Design review of an antibody Fv against ribosomal protein uS17

The target is the bacterial small ribosomal subunit protein uS17: MTEATEVNVTESTAPAPKEKSVQKRRRGYVVSDKMDKTIVVEVEDRKSHSLYGKIVRSTKRVKAHDEDNTAGVGDLVLIEETRPLSKDKHFRLVEIVEKAR

The starting Fv, numbered sequentially along its heavy (H:) and light (L:) chains, with target residues left unprefixed: VH: DVQLQESGPSLVKPSQTLSLTCSVTGDSITDDFWSWIRKFPGNRLEYMGYVDLDGDTDYNPSLKSRISITRDTSKNQYYLDLNSVTTEDTATYYCANGSQEYWGQGTLVTVSA VL: DIVLTQSPATLSVTPGNSVSLSCRASQSVRNVLHWYQQKSHESPRLLIKYASILQSGIPSRFSGSGSGTDFTLSINSVETEDFGMYFCQQTLSSPYTFGGGTKLEIK

Folding the sequences together gives this model.
Amino acid sequence: MTEATEVNVTESTAPAPKEKSVQKRRRGYVVSDKMDKTIVVEVEDRKSHSLYGKIVRSTKRVKAHDEDNTAGVGDLVLIEETRPLSKDKHFRLVEIVEKAR
Amino acid sequence: DVQLQESGPSLVKPSQTLSLTCSVTGDSITDDFWSWIRKFPGNRLEYMGYVDLDGDTDYNPSLKSRISITRDTSKNQYYLDLNSVTTEDTATYYCANGSQEYWGQGTLVTVSA
Amino acid sequence: DIVLTQSPATLSVTPGNSVSLSCRASQSVRNVLHWYQQKSHESPRLLIKYASILQSGIPSRFSGSGSGTDFTLSINSVETEDFGMYFCQQTLSSPYTFGGGTKLEIK
Repeated sequence: MTEATEVNVTESTAPAPKEKSVQKRRRGYVVSDKMDKTIVVEVEDRKSHSLYGKIVRSTKRVKAHDEDNTAGVGDLVLIEETRPLSKDKHFRLVEIVEKAR
Repeated sequence: DVQLQESGPSLVKPSQTLSLTCSVTGDSITDDFWSWIRKFPGNRLEYMGYVDLDGDTDYNPSLKSRISITRDTSKNQYYLDLNSVTTEDTATYYCANGSQEYWGQGTLVTVSA
Repeated sequence: DIVLTQSPATLSVTPGNSVSLSCRASQSVRNVLHWYQQKSHESPRLLIKYASILQSGIPSRFSGSGSGTDFTLSINSVETEDFGMYFCQQTLSSPYTFGGGTKLEIK
């Protein structure tokens, strides 16, 4: 009898549908927490290559609001798009998915 | 597909300023951080610094008095200026995005009289 | 500055065998340690982020493990295209630093 290994994708496959267009969520690792109430998060960005129609994945850095300064470098976090909180801060921290060890 | 390409002189005299350009295609430089990294003879890599989404910079303290990283968003380019170079600054210079997933091809800069 | 010490400096291996490359940090870098490959006349290629996250497009024979101060890059069944330099990098604190590299060469 084989024991099933835990898979951690069940929650991510459920969402799909039709959240409000202004509240997109991203997961990524915190790469900077030097600023007060602001973290920098590396997130996956998917694009279609215009010439070949292929999906190309890349990682970009975005700034997110962390009101209570709770996230640290190396943490895996969930952030969501918000109205601009500053010129280049359009996300906020939703939760820390996994603390860095 | 994001591509980066370094350009600039391959030979610089001591005491001059080393100036390089990184041209970015396939993405806007306002949407990421952008960095410079160099590799010395003997395979030693050194992170030099970056410019962030706001145009603010963070530099390696060992270079802080000599380095400037700037950008021109209208040209989708960012730049390295390294002042008062010596032969110790001879290296291959790379530009890279913030995640260091995409790198330019590298350009060898020799500092020699 | 956080010093990363890679060992061995050179590792000779026959294709088909497996190897492990070591990176040791002078103080804890938590999981914030990344691995790069650089072949002759090429730019560095990101292999692993955050100690163990295999990057898109990197063959599954590469894997990373460790946390804190001791990290390992493993290559299962080395192929001829794997020969070259391997570097670790920490980005926990500024200045970011690289290890001195391990040269993987054909035996």

All structures and binding outcomes here are computed predictions, and none has been checked by experiment.

Round 1 makes H:L53I in CDR-H2, and predicted affinity stays about level. The leucine lies against V62, K63 and D88, while the isoleucine keeps only K63. Backbone hydrogen bonds to R61 and T59 and a salt bridge to D75 also disappear elsewhere, so the contacts do not explain the even result. The starting design remains the running best.

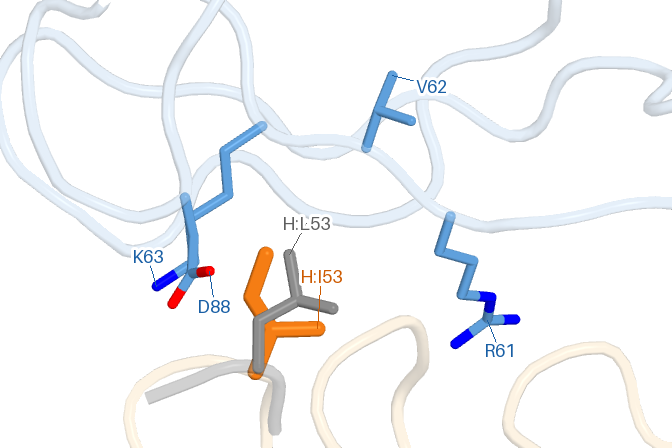
H:L53I beside R61, V62, K63 and D88, with the old side chain in gray, the new one in orange and target residues in blue. Dashes in these pictures mark polar contacts in a single prediction; the text counts only contacts that most of the models share.

Round 2 combines H:D32W, H:Y102F and L:T91S, and the calculation disfavors the set. Beforehand, H:D32 in CDR-H1 rests on K60 and hydrogen-bonds to the R61 backbone, H:Y102 in CDR-H3 bonds to the R57 backbone, and L:T91 in CDR-L3 grazes V73. The variant cannot be placed reliably. Losing polar groups that bond to the target is a plausible cost, but no single mutation can be blamed.

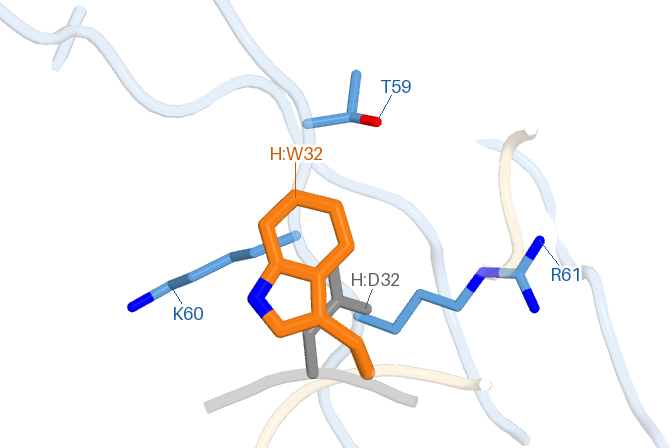
H:D32W with target residues T59, K60 and R61.

In round 3, H:G98Y makes the Fv far less likely to bind, by the model. This CDR-H3 glycine hydrogen-bonds to R61 through its own backbone, and with tyrosine no dependable complex emerges. Such a close approach probably leaves little room for a side chain.

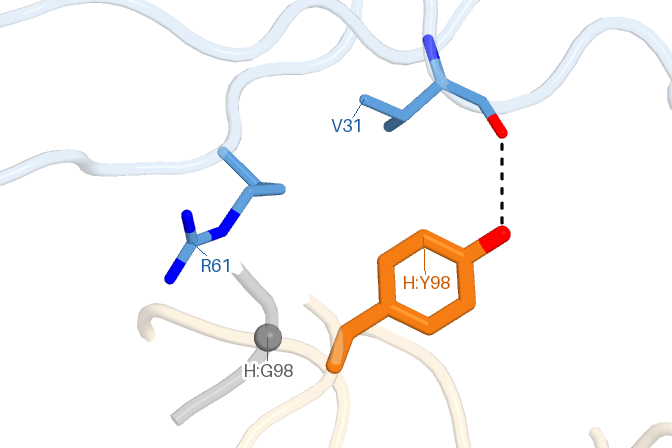
H:G98Y near V31 and R61.

Round 4 tries the neighboring H:S99N, and predicted affinity falls. The serine sits against T59 and hydrogen-bonds to its backbone. Asparagine can also form hydrogen bonds, yet its binding mode is uncertain, which suggests that size matters here more than polarity.

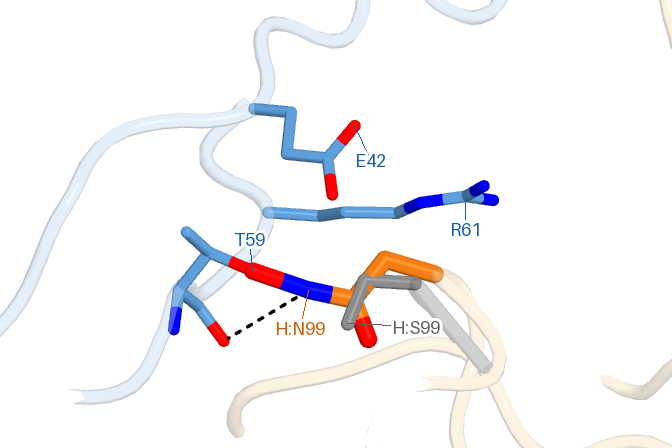
H:S99N among E42, T59 and R61.

Round 5 brings together H:D54G, H:S99L and L:Y50K, which are strongly disfavored by the calculation. The mutations remove a CDR-H2 carboxylate paired with K63 (though also close to the acidic D88), the serine bonded to T59, and a CDR-L2 ring lying on Y29 and G74. The model settles on no clear arrangement, and any of these changes could be responsible.

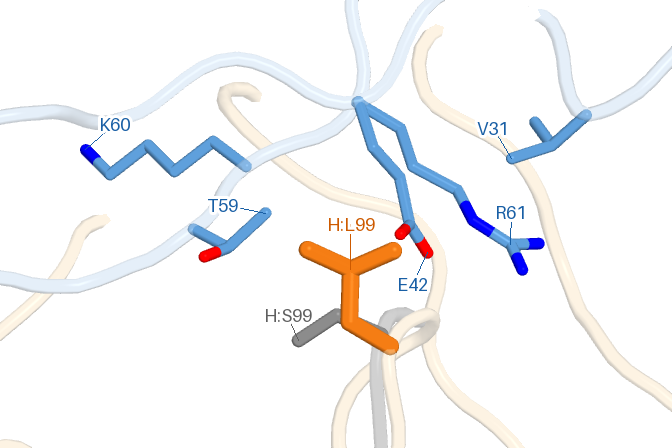
H:S99L, laid onto the earlier design's pose, with V31, E42, T59, K60 and R61.

Round 6 pairs H:L53I with L:Y96E, and predicted affinity rises. The isoleucine again touches only K63. In CDR-L3, the tyrosine brushes V31 and R61, whereas the glutamate has no lasting partner, and L:N31 loses its bond to the G74 backbone. These contacts do not account for the gain. Since H:L53I alone is neutral, L:Y96E or the pairing is the likely source, perhaps because extra negative charge suits a basic target. Both mutations enter the running best.

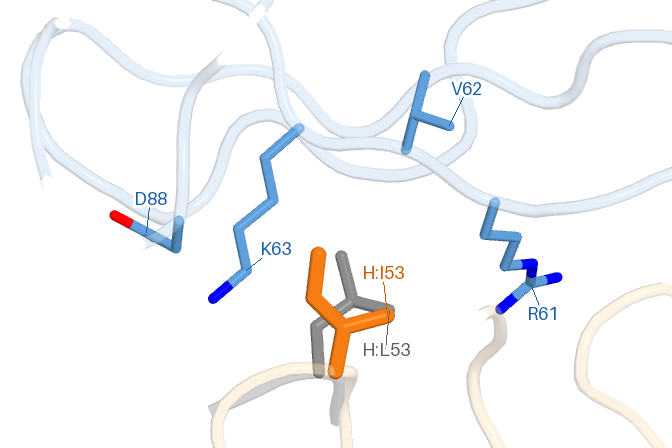
H:L53I shown with R61, V62, K63 and D88.

With H:D27Y and L:T91Y in round 7, the design is less likely to bind, by the model. In CDR-H1, salt bridges from H:D27 to K47 and K60 give way to a tyrosine hydrogen bond with D45. L:Y91 makes fuller contact with V31 and V73 than the threonine does, but L:K49 loses its salt bridge to E42, which bonds to L:Y50 instead. The lost charge pairs may outweigh the added packing. Neither mutation is kept.

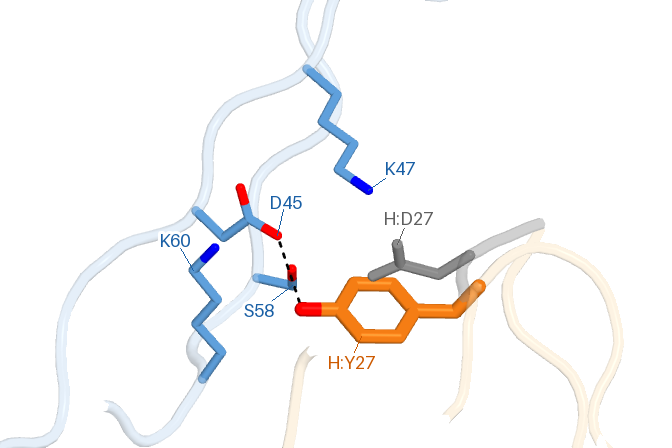
H:D27Y with D45, K47, S58 and K60.

Round 8 makes L:Y50W, and the calculation favors it. In the running best, this CDR-L2 tyrosine lies only on Y29, while tryptophan covers Y29, V31 and G74. L:N31 also regains its hydrogen bond to the G74 backbone. The broader ring seems to suit this largely nonpolar patch of strand residues, and it is carried forward in the new running best.

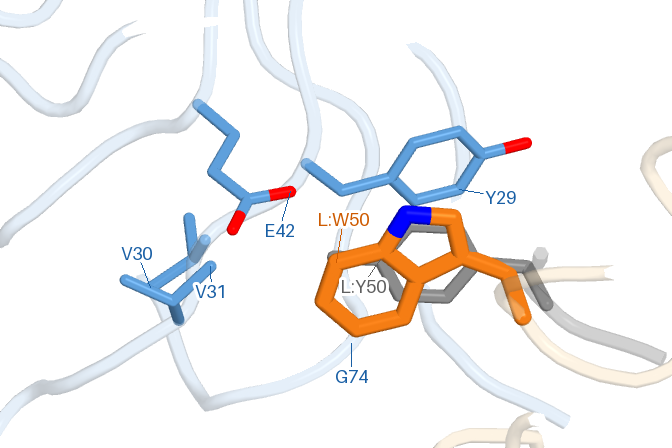
L:Y50W next to Y29, V30, V31, E42 and G74.

Predicted affinity drops in round 9, which combines H:D31A and H:S99T. Position H:31 in CDR-H1 only skims K60 and R61 with either residue, although alanine removes a negative charge near them. The threonine touches E42, T59 and K60 and hydrogen-bonds to T59, but the serine's bond to the T59 backbone is gone, as is that of H:Y102 to R57. The added methyl may displace the loop, though the two mutations are not separated.

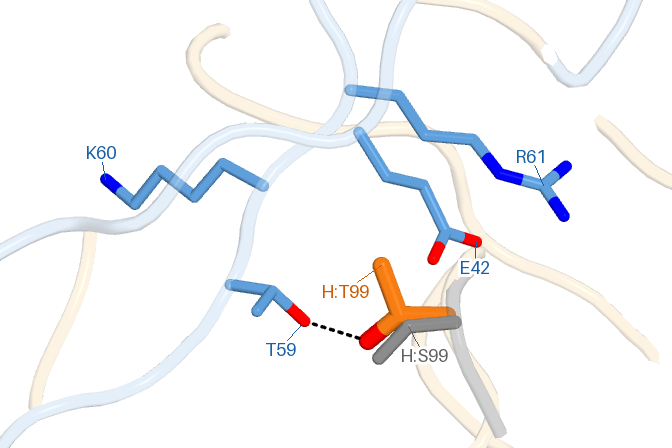
H:S99T amid E42, T59, K60 and R61.

Round 10 tests H:F33D in CDR-H1, and binding becomes less likely, by the model. The phenylalanine lies across V40 and R61. Aspartate forms a salt bridge with R61 but leaves V40, and H:S99 loses its bond to the T59 backbone. Even beside an arginine, a charge pair apparently cannot replace a ring that covers both residues.

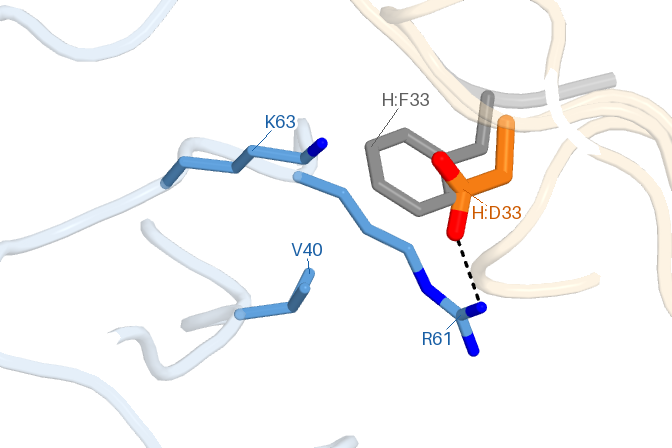
H:F33D with V40, R61 and K63.

Round 11 puts H:F33V at the same site, and predicted affinity falls sharply. Valine hardly reaches R61 and misses V40. Nearby, H:D32 loses its bond to the R61 backbone, and both H:D52 and H:I53 let go of K63. Hydrophobicity alone is not enough, and the ring's reach probably helps seat the surrounding heavy-chain loops.

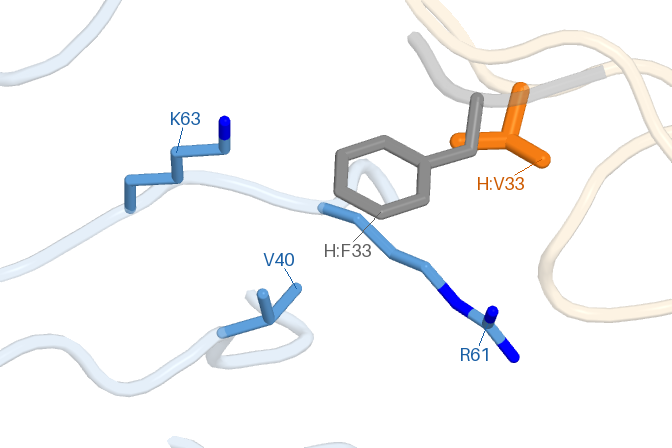
H:F33V with V40, R61 and K63.

Round 12 makes L:I53V in CDR-L2, with no real change in predicted affinity. The isoleucine is at the fringe of Y29, and the valine sits against it somewhat more fully. Either branched side chain seems adequate, and the running best keeps isoleucine.

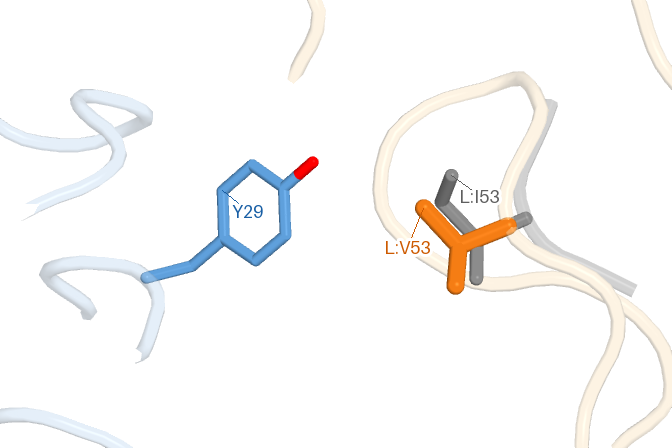
L:I53V beside Y29.

The round 13 mutations, H:S99H and L:S56Q, leave the Fv much less likely to bind, by the model. Histidine keeps the bond to the T59 backbone and adds contact with E42, while the CDR-L2 glutamine lies on R57, which the serine only grazes. However, H:D27 loses K60, and H:D32 loses both K60 and the R61 backbone. One reading is that the bulkier H:99 gains local contacts while pushing CDR-H1 off the strand, though L:S56Q may contribute.

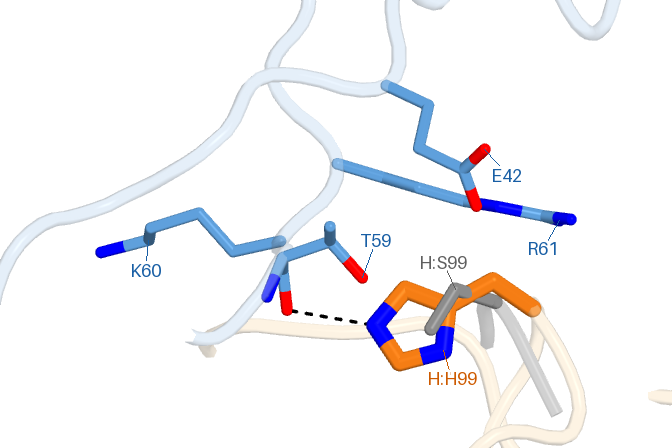
H:S99H with E42, T59, K60 and R61.

Round 14 tries H:S99Y alone, and the calculation heavily disfavors it. The serine's close fit to T59 is replaced by a complex too uncertain to interpret. Together with the asparagine result, this points to limited space at H:99.

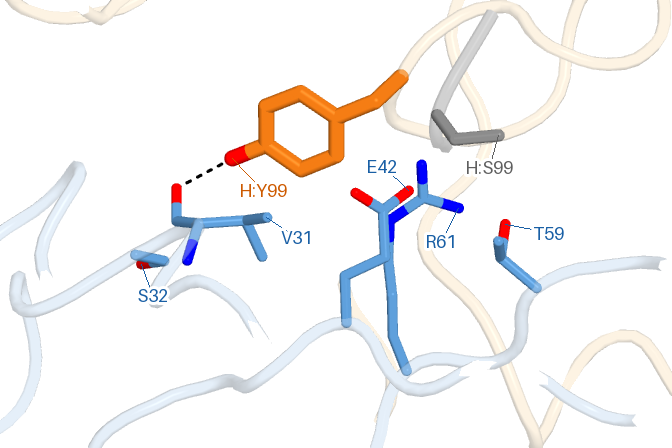
H:S99Y near V31, S32, E42, T59 and R61.

Round 15 combines H:D32P, H:F33M and H:S99G, and predicted affinity falls steeply. Proline touches R61 but lacks the aspartate's backbone bond and its contact with K60. Methionine leaves V40 and R61 for slight contact with V31 and S32, and glycine gives up T59. H:G98 also loses R61, and H:I53 loses K63. The heavy chain appears to have shifted, and the cause cannot be pinned on one mutation.

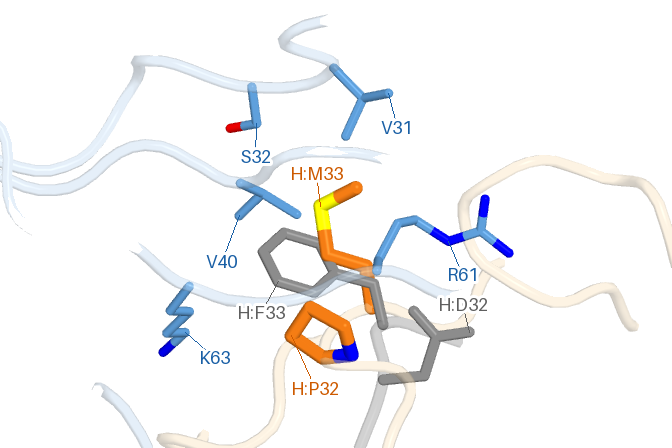
H:D32P and H:F33M with V31, S32, V40, R61 and K63, the old binder laid onto the new pose.

In round 16, H:F33M, L:W50N and L:S94I are together strongly disfavored by the calculation. They remove the ring on V40 and R61 and the ring on Y29, V31 and G74, and enlarge a CDR-L3 residue at the edge of K34. No trustworthy placement results. Losing both aromatic contacts is a likely explanation, in line with the single mutations at those positions.

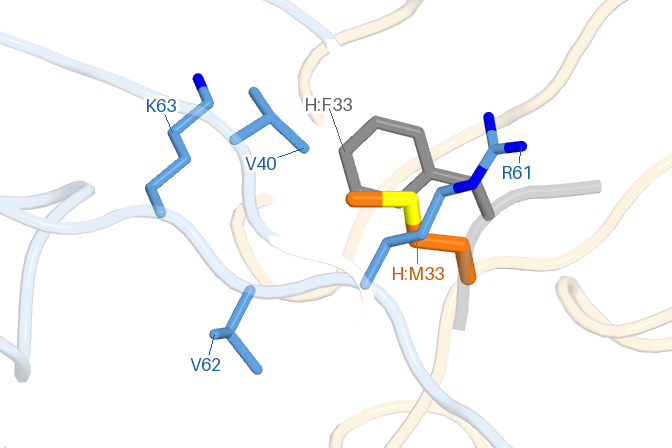
H:F33M with V40, R61, V62 and K63.

Round 17 introduces H:F33R, H:G98E and H:E101S, and the model finds binding far less likely. The arginine abandons V40 and R61 and just reaches S32. The new glutamate forms a salt bridge with R61, where the glycine bonds through its backbone. In CDR-H3, serine keeps none of H:E101's hold on S58 and the T59 backbone. H:D32 and H:D52 lose their partners too, so the new charge pair seems poor compensation for the combined disruption.

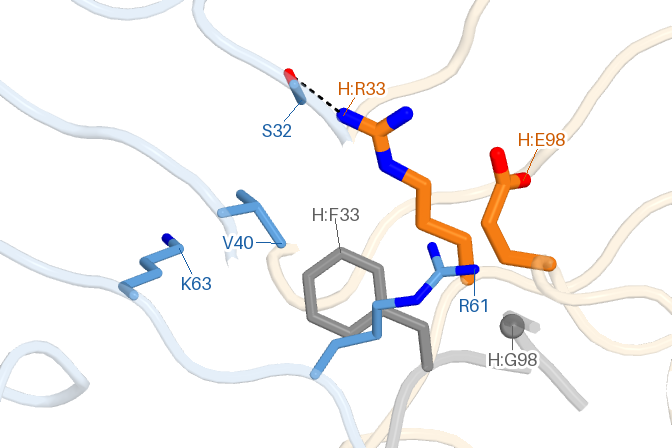
H:F33R and H:G98E with S32, V40, R61 and K63.

Round 18 makes H:S99G, H:Y102L and L:R30K, and predicted affinity rises. Glycine gives up the serine's bond to the T59 backbone and only brushes the target, while H:E101 gains a hydrogen bond to T59. Leucine trades the tyrosine's bond to R57 for contact with H49, keeping S58. In CDR-L1, lysine stays on A100 and R101 but drops the arginine's bond to the V73 backbone. H:D27 loses K60, and H:D27 and H:E101 come close to the like-charged D45 and E42, respectively. The contacts do not clearly explain the gain, and no mutation can take sole credit. All three join the running best.

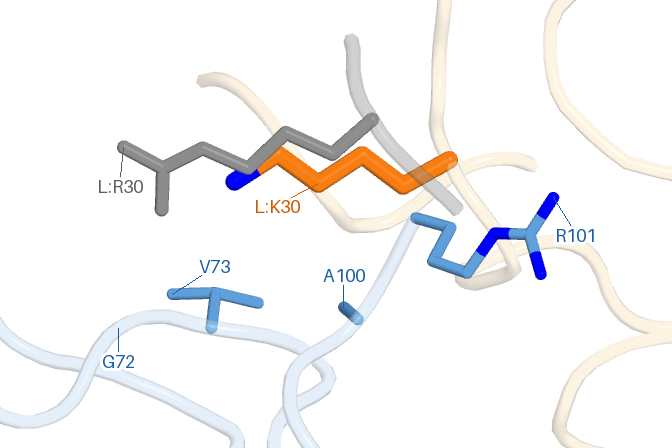
L:R30K with G72, V73, A100 and R101.

This is the best design overall. It carries H:L53I, H:S99G, H:Y102L, L:R30K, L:Y50W and L:Y96E, has a confidently modelled interface, and is far more likely to bind than the start, by the model.

Its sequence is: VH: DVQLQESGPSLVKPSQTLSLTCSVTGDSITDDFWSWIRKFPGNRLEYMGYVDIDGDTDYNPSLKSRISITRDTSKNQYYLDLNSVTTEDTATYYCANGGQELWGQGTLVTVSA VL: DIVLTQSPATLSVTPGNSVSLSCRASQSVKNVLHWYQQKSHESPRLLIKWASILQSGIPSRFSGSGSGTDFTLSINSVETEDFGMYFCQQTLSSPETFGGGTKLEIK

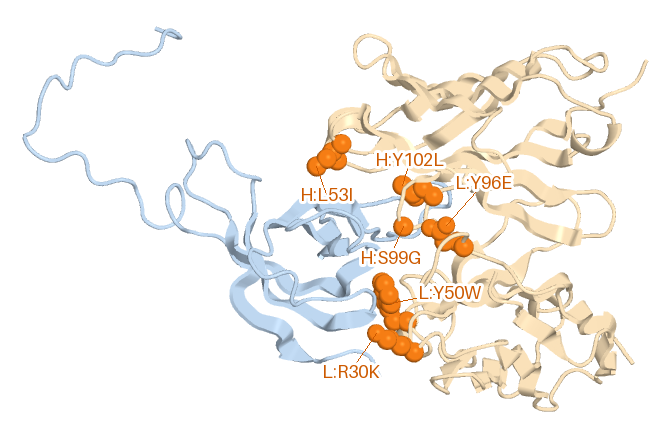
The whole final complex, with the target in pale blue, the binder in pale orange and side chains that differ from the start as orange spheres.

Against this target, the predictions favor a large aromatic residue on each of two strand patches: phenylalanine at H:33 over V40 and R61, and tryptophan at L:50 over Y29, V31 and G74. These have the most direct support from single mutations. They also favor a compact CDR-H3 beside T59 and R61, with glycine at H:98, glycine or serine at H:99, and H:E101 bonding to the T59 backbone.

Around that core, the favored design meets the target's lysines with aspartates: H:D27 at K47, H:D32 at K60, H:D52 and H:D54 at K63, and H:D58 at K34. The framework residue L:K49 pairs with E42, and L:V32 and L:L92 cover V73. None of these is tested alone, so their individual worth is less certain. The glutamate at L:96 is worth keeping although its role is unclear, while H:53 and L:53 tolerate the aliphatic swaps tried.

The calculations argue against enlarging H:98 or H:99, shrinking the ring at H:33 or trading it for a charge, and accepting a new local contact at the expense of the heavy chain's hold along T59 to K63.